Student: The target is a Legionella acyl-CoA thioesterase: MLTEHPFPHEFSWTSEVRAHELDAQGIVNNAHYFCYFDHVRTLQMRALGFDWVQLSQKGFNLVLASAAIDFLKSLTAFDSFTIVSRLEPEGRIKLIFNQTIFNNQQELVCRGMNTVVCVDKARGKPISIDRLLCELRHFKCPTLLEVE
The starting binder is a nanobody, numbered sequentially along its chain: DVQLVESGGGLVNPGGSLRLSCAASGRTSSIYLTGWFRQAPGKEREFVVAIRPNGITSDAVSLEGRFTISRDNAKNTVYLQINSLRPEDTAVYYCASVRPREGVLVAYPDSYDYWGQGTLVTVSS

Predicted starting complex, target first:
């Protein structure tokens, strides 16, 4: 659980390329790597006990603030690949997902550094990671995070 | 079912090296991920390293360079090489494995389906 274990949190996901993900050249369209990363982040956060719907009902959203992606090798039809997604904090508000795609020959296919922040919808401002973890525990957050 | 048996633990001097083995038996073709955890006295079990059948590894950030995992598929055995041993490495070391799944939290003990009984490593102070 995200609130019970220290950072970093690493998630491993293995899949296979689907035919509809290929471009006219017969390789995975670069946009689909972005979709792979997004999907893996969603699965990783759910496995950590994050409930997207519950957090939204409390007035918070996780948003992707930035993404930096390196495309190093291509994937083709039915290639098997593994995504390793490592979640670490940076400063008070940033959740950094270091996401790396390997093919079945252990070659580096794609690398992403994807930054997520949690936003208070009513205030339009990021909240701290400590506040996010507190909200996920369903307890009242520490007073040092409250500005009345 | 899969059974895991660790071996190779013992007493070592600081700065020394040790190689632990994890022998798997049973339905071993169904292993997705094999990892090493350790539990020091009075502490919670912590992740060390893991390896996938395709050879891709994951390791704990704080242990960079001292812990190397490898595998011998013919023997259904995974190894943990521990170098530059320090007194804080004193712990019971556990081997664990994950049955096939789409995705897994690598460093979480609750993700692992099969566990060995552990082997004690003691580094003199």
């Amino acid at each position: 659980m995200l609130t019970e274990h220290p950072f970093p949190h690493e998630f491993s996901w293995t899949s296979e390329v689907r035919a509809h993900e290929l471009d006219a050249q017969g390789i995975v369209n670069n946009a689909h790597y972005f979709c792979y990363f997004d999907h893996v982040r969603t699965l990783q956060m759910r496995a950590l006990g994050f409930d997207w719907v519950q957090l939204s009902q409390k007035g918070f959203n996780l948003v992707l603030a930035s993404a930096a992606i390196d495309f190093l090798k291509s994937l083709t039809a039915f290639d098997s690949f593994t995504i390793v997604s490592r979640l670490e904090p940076e400063g008070r508000i940033k959740l950094i997902f270091n996401q790396t795609i390997f093919n079945n020959q252990q070659e580096l296919v794609c690398r992403g550094m994807n930054t997520v922040v949690c936003v208070d919808k009513a205030r339009g401002k990021p909240i701290s990671i400590d506040r996010l973890l507190c909200e996920l525990r369903h307890f009242k957050c520490p007073t040092l995070l409250e500005v009345e | 079912d899969v059974q895991l048996v660790e071996s190779g633990g013992g007493l070592v001097n600081p700065g020394g090296s040790l190689r632990l083995s994890c022998a798997a038996s049973g339905r071993t073709s169904s292993i997705y991920l094999t990892g090493w955890f350790r539990q020091a006295p009075g502490k919670e079990r912590e992740f060390v390293v893991a390896i996938r059948p395709n050879g891709i590894t994951s390791d704990a950030v704080s242990l960079e360079g001292r812990f190397t995992i490898s595998r011998d598929n013919a023997k259904n055995t995974v190894y943990l090489q521990i170098n530059s041993l320090r007194p804080e490495d004193t712990a019971v070391y556990y081997c664990a494995s994950v049955r096939p799944r789409e995705g897994v939290l690598v460093a979480y003990p609750d993700s692992y389906d099969y566990w060995g009984q552990g082997t004690l490593v003691t580094v003199s102070s």
Where do they meet?

Tutor: Mainly along the target strand from H9 to T14. The binder's CDR3 pairs with it backbone to backbone, while Y32 in CDR1 and R52 and S58 in CDR2 hydrogen-bond or salt-bridge to it. All structures and binding effects here are computed, not measured.

Student: Should L105F with Y108S, both in CDR3, be avoided?

Tutor: Yes, predicted binding drops sharply. Binder L105 nestles against target F11, A47 and L48, and binder Y108 against target M1, H5, H9 and L48. The variant has no reliable pose, so neither swap can be singled out.

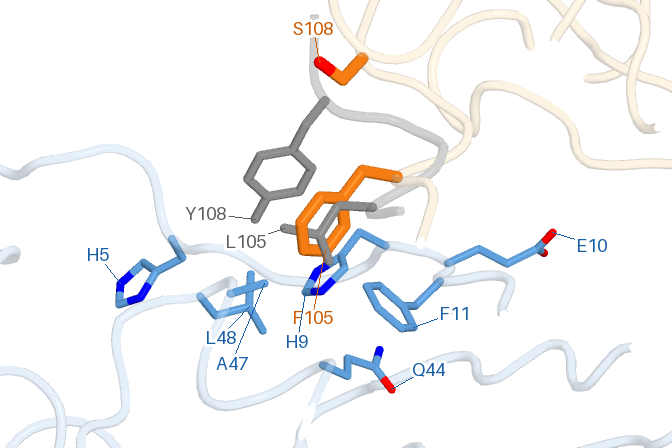
L105F and Y108S near target F11, H9 and L48, with old side chains gray, new ones orange and target residues blue. Dashes in these pictures mark polar contacts in a single prediction; some don't hold up in repeat predictions, and the text doesn't count them.

Student: Estimate whether Y108R alone improves, impairs or maintains binding.

Tutor: Likely improves, by prediction. Arginine gives up tyrosine's broad contact but lies against target H5 and hydrogen-bonds to it, while binder Y32 gains a bond to the target's T14 backbone. A flexible polar side chain may suit this edge better. Y108R enters the parent sequence, our running best.

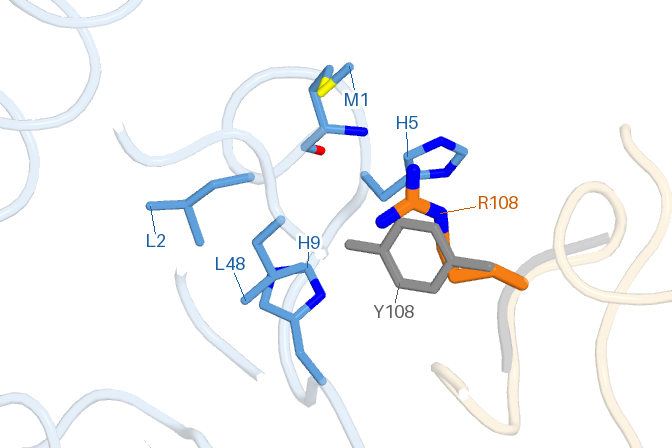
Y108R beside target M1, H5, H9 and L48.

Student: What's your verdict on S58L in CDR2: a help, a hindrance or neither?

Tutor: A major hindrance in the model. Serine hydrogen-bonds to target E10, which leucine's side chain cannot do. No dependable pose emerges; the lost hydroxyl or added bulk could be responsible.

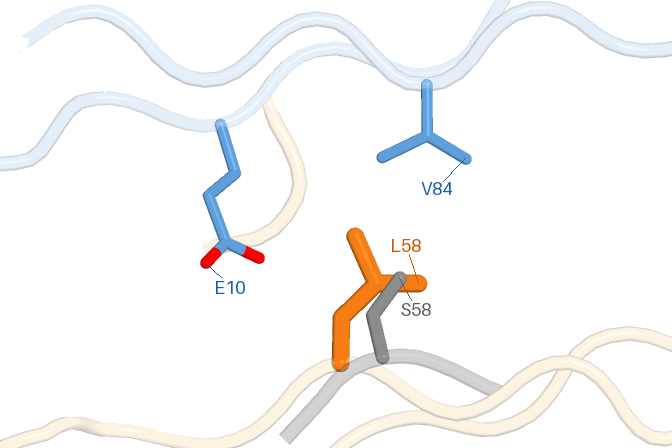
S58L near target E10 and V84.

Student: True or false: G55D in CDR2 with V104I in CDR3 would outperform the parent sequence.

Tutor: False, it is predicted to underperform badly. Binder position 55 still only grazes target Q106, and 104 keeps its backbone bond to target S12. Binder Y32 loses some hold on target T14, but the local contacts don't explain why.

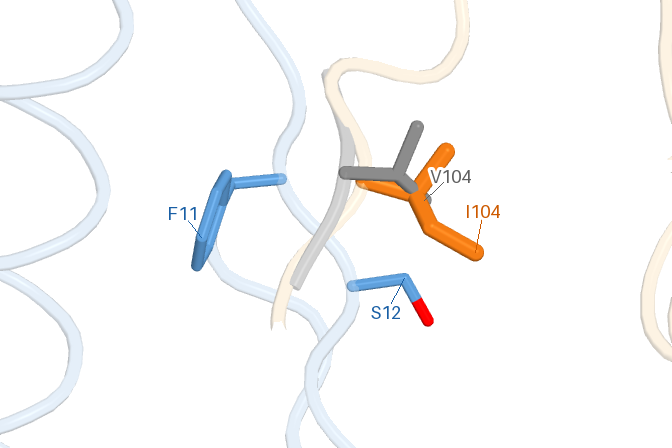
V104I beside target F11 and S12.

Student: How does Y32R with G103S in CDR3 affect recognition of the target?

Tutor: Predicted recognition suffers greatly, with no trustworthy pose. Tyrosine hydrogen-bonds along target S12, W13 and T14 and rests on T14, a fit arginine may not reproduce. Binder G103 skims the same strand, so either swap could matter.

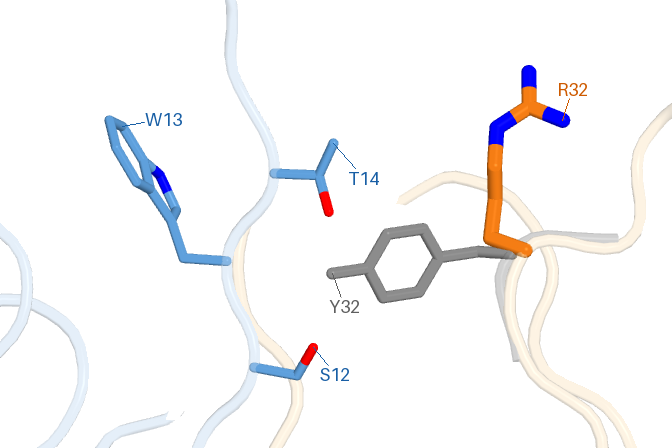
Y32R laid onto the parent's pose, by target S12, W13 and T14.

Student: Tell me what Y32M with I56S in CDR2 does to affinity.

Tutor: Lowers it, computationally. Methionine lacks tyrosine's hydroxyl and only brushes target T14. Isoleucine covers target T82, F102 and Q106, whereas the smaller serine reaches just F102. Both losses plausibly contribute.

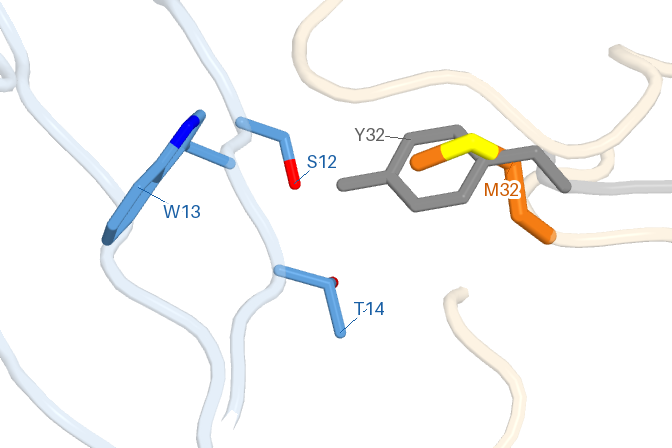
Y32M near target S12, W13 and T14.

Student: Should G55N with V106D in CDR3 be avoided?

Tutor: Yes, modelled binding plunges and no pose is convincing. Binder V106 pairs with the target's E10 backbone and leans on E10 and S12. Aspartate would put one acid beside another, a plausible cause, though G55N changes too.

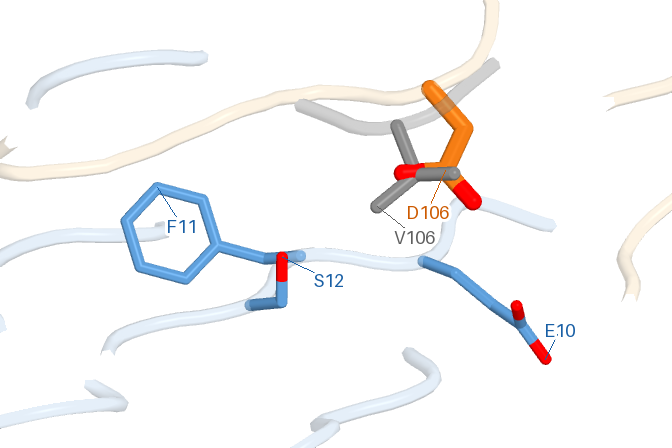
V106D beside target E10, F11 and S12.

Student: Estimate the effect of L105Y with R108K.

Tutor: Likely impairs binding severely; the prediction settles on no clear pose. Tyrosine may be too large and polar for leucine's spot by target F11, A47 and L48. Lysine keeps arginine's charge but may miss its contact with target H5.

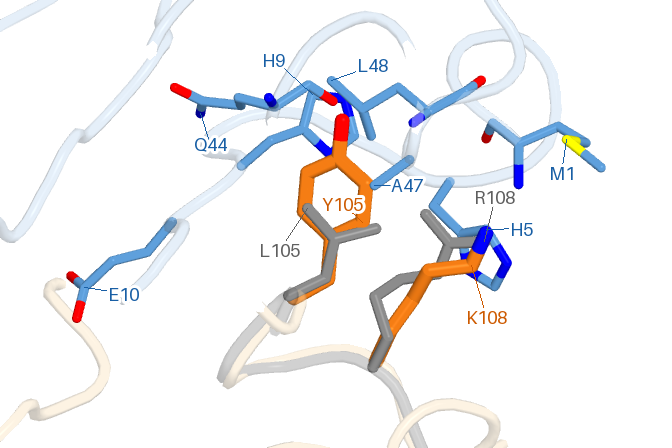
L105Y and R108K laid onto the parent's pose, near target H5, A47 and L48.

Student: Is G103S with V104I a help, a hindrance or neither?

Tutor: A large predicted hindrance. Serine now touches target F11, and isoleucine keeps the backbone bond to target S12. Binder D59 even gains a salt bridge to target R86, but binder Y32 loses bonds to target S12 and T14. Extra bulk in CDR3 may unsettle that neighbouring anchor.

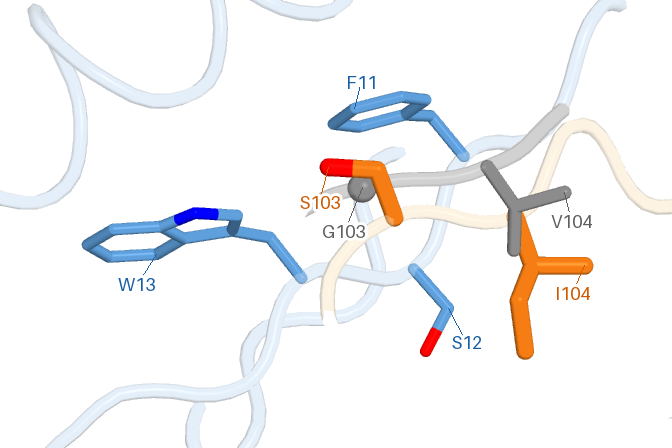
G103S and V104I along target F11, S12 and W13.

Student: True or false: G103K with L105I would beat the parent sequence.

Tutor: False, it falls far behind in the predictions, without a credible pose. Lysine may crowd the strand that glycine skims, and isoleucine, branching nearer the backbone, may fit target F11, A47 and L48 less well than leucine.

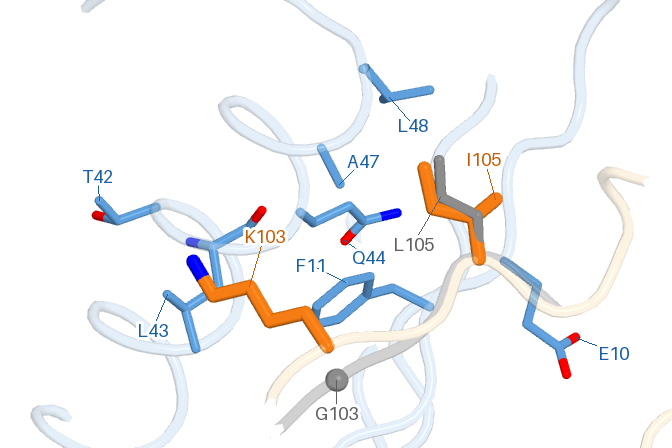
G103K and L105I laid onto the parent's pose, near target F11, L43 and L48.

Student: Help me understand what P100K with A107N, both in CDR3, does to recognition.

Tutor: Predicted recognition improves. Alanine has no lasting target contact, whereas asparagine hydrogen-bonds to the backbone of target P8 and E10, extending the grip along the strand. That is the likelier cause, since position 100 makes no stable contact either way, but the swaps aren't separated. Both join the parent sequence.

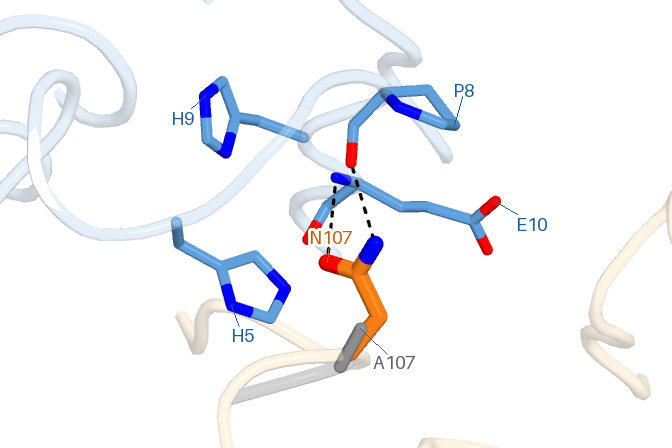
A107N near target P8, H9 and E10.

Student: Tell me what R52L with T57K in CDR2 does to affinity.

Tutor: Lowers predicted affinity steeply. Arginine's hydrogen bond to target S12 becomes mere nonpolar contact, and binder I56 slips off target T82. Position 57 has no persistent contact before or after, so I suspect the lost arginine.

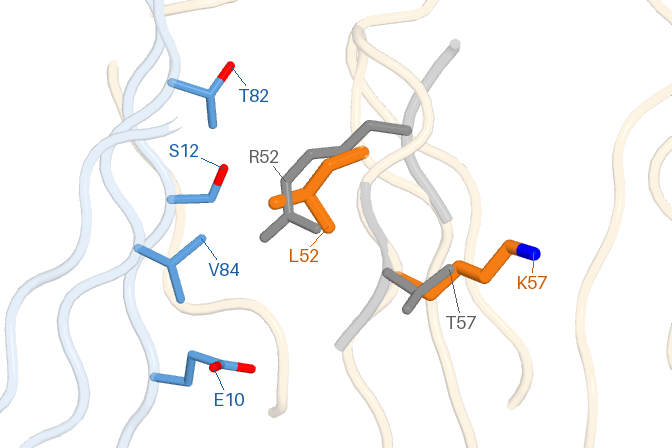
R52L and T57K near target E10, S12 and T82.

Student: Should P53D in CDR2 with D113N in CDR3 be avoided?

Tutor: No, the pair boosts predicted binding. Neither position holds the target before or after, so the effect seems indirect, perhaps through loop shape. Binder R101 now pairs with the target's T14 backbone, and binder E102 leaves target L43 and bonds to S15. The parent sequence takes both swaps.

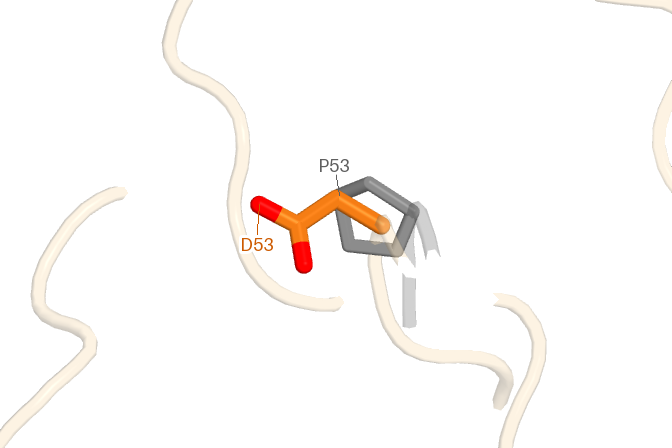
P53D, with no target residue close enough to draw.

Student: Estimate how S58D with R108Y changes binding.

Tutor: Likely impairs it, the model says. Tyrosine recovers its old contacts, but aspartate sets a negative charge beside target E10, and binder R52 loses its salt bridge to that residue. Repulsion may contribute, as may undoing Y108R.

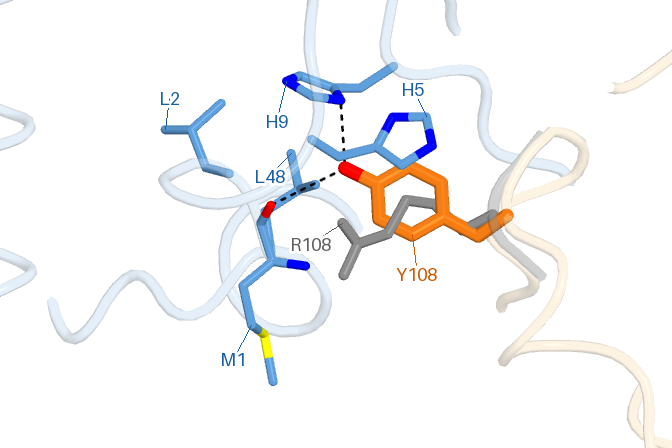
R108Y beside target M1, H5, H9 and L48.

Student: Your verdict on E102L with D110E in CDR3?

Tutor: A predicted hindrance. Leucine bonds to target W13 through the backbone but loses glutamate's bond to target S15. Position 110, previously out of contact, bonds to target H5 yet approaches the like-charged target E4. Binder R101 and G103 also lose backbone bonds, suggesting looser strand pairing.

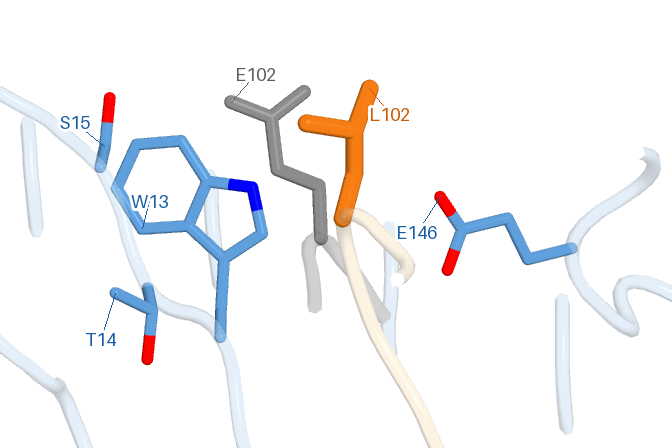
E102L near target W13, T14 and S15.

Student: True or false: I56Y with S58W would outperform the parent sequence.

Tutor: False, it is expected to underperform. Tyrosine keeps target F102 but trades T82 and Q106 for V84. Tryptophan spreads over target E10, S12 and V84 without serine's hydrogen bond. Binder Y32 loses its grip on target S12 and T14, perhaps displaced by the added bulk.

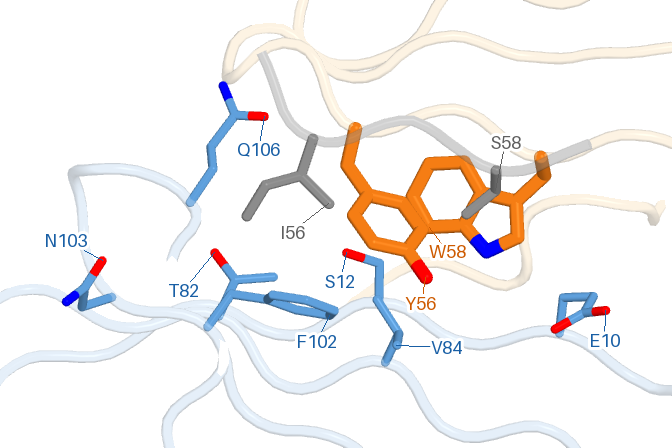
I56Y and S58W near target E10, V84 and F102.

Student: How does Y32A with G55M affect recognition?

Tutor: Modelled recognition suffers heavily. Methionine settles against target Q106, but alanine keeps none of tyrosine's contacts with target S12 and T14. The binder shifts, and its CDR2 loses the salt bridge to target E10 and contacts with T82. Removing the tyrosine anchor is a plausible cause.

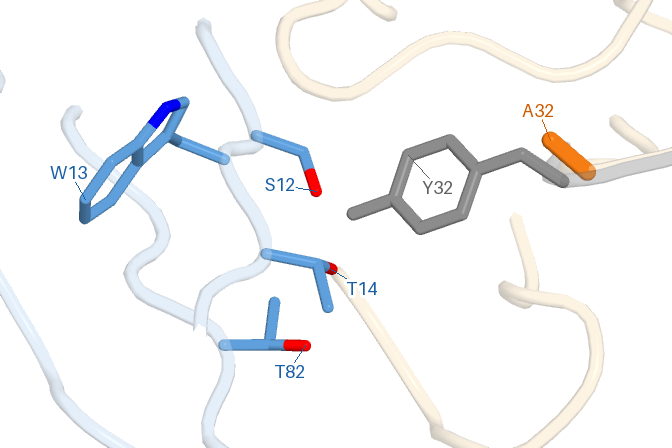
Y32A near target S12, W13 and T14.

Student: Tell me what S58R does to affinity.

Tutor: Lowers it greatly, by prediction. Arginine forms a salt bridge with target E10, but binder R52 loses its own, and the new charge sits near target R86. With leucine also faring poorly alone, this spot seems to prefer something small.

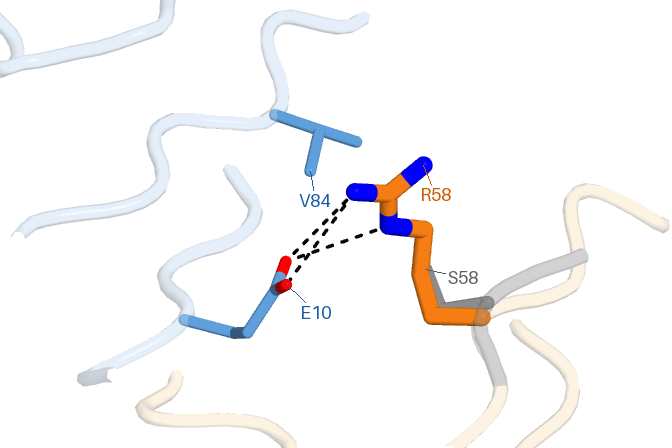
S58R near target E10 and V84.

Student: Which design comes out best overall?

Tutor: The one carrying P53D, P100K, A107N, Y108R and D113N, predicted to bind far better than the start, with a confidently modelled interface: DVQLVESGGGLVNPGGSLRLSCAASGRTSSIYLTGWFRQAPGKEREFVVAIRDNGITSDAVSLEGRFTISRDNAKNTVYLQINSLRPEDTAVYYCASVRKREGVLVNRPDSYNYWGQGTLVTVSS

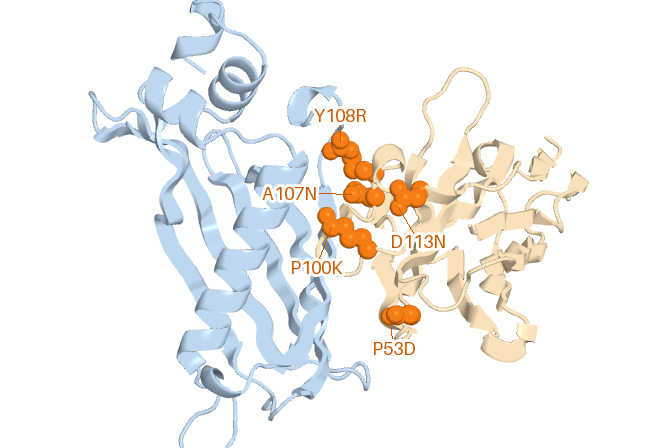
The final complex, target pale blue and binder pale orange, with changed side chains as orange spheres.

Student: So what does this target want from a binder?

Tutor: The predictions favor a CDR3 that pairs with the backbone of target E10, S12 and T14. They favor keeping binder G103, V104 and V106 there, with L105 against the nonpolar patch of target F11, A47 and L48. Polar residues suit the ends: binder E102 by target S15, N107 by target P8 and E10, and R108 by target H5.

From the other loops, they favor binder Y32's ring and hydroxyl at target S12 and T14, R52's positive charge and S58's small hydroxyl at target E10, and I56's aliphatic side chain on target T82 and F102.

They disfavor bulk at binder position 58, acids beside target E10, and new contacts that cost Y32 or R52 their hold. Most swaps come in pairs, so the single-residue evidence is firmest at binder positions 58 and 108.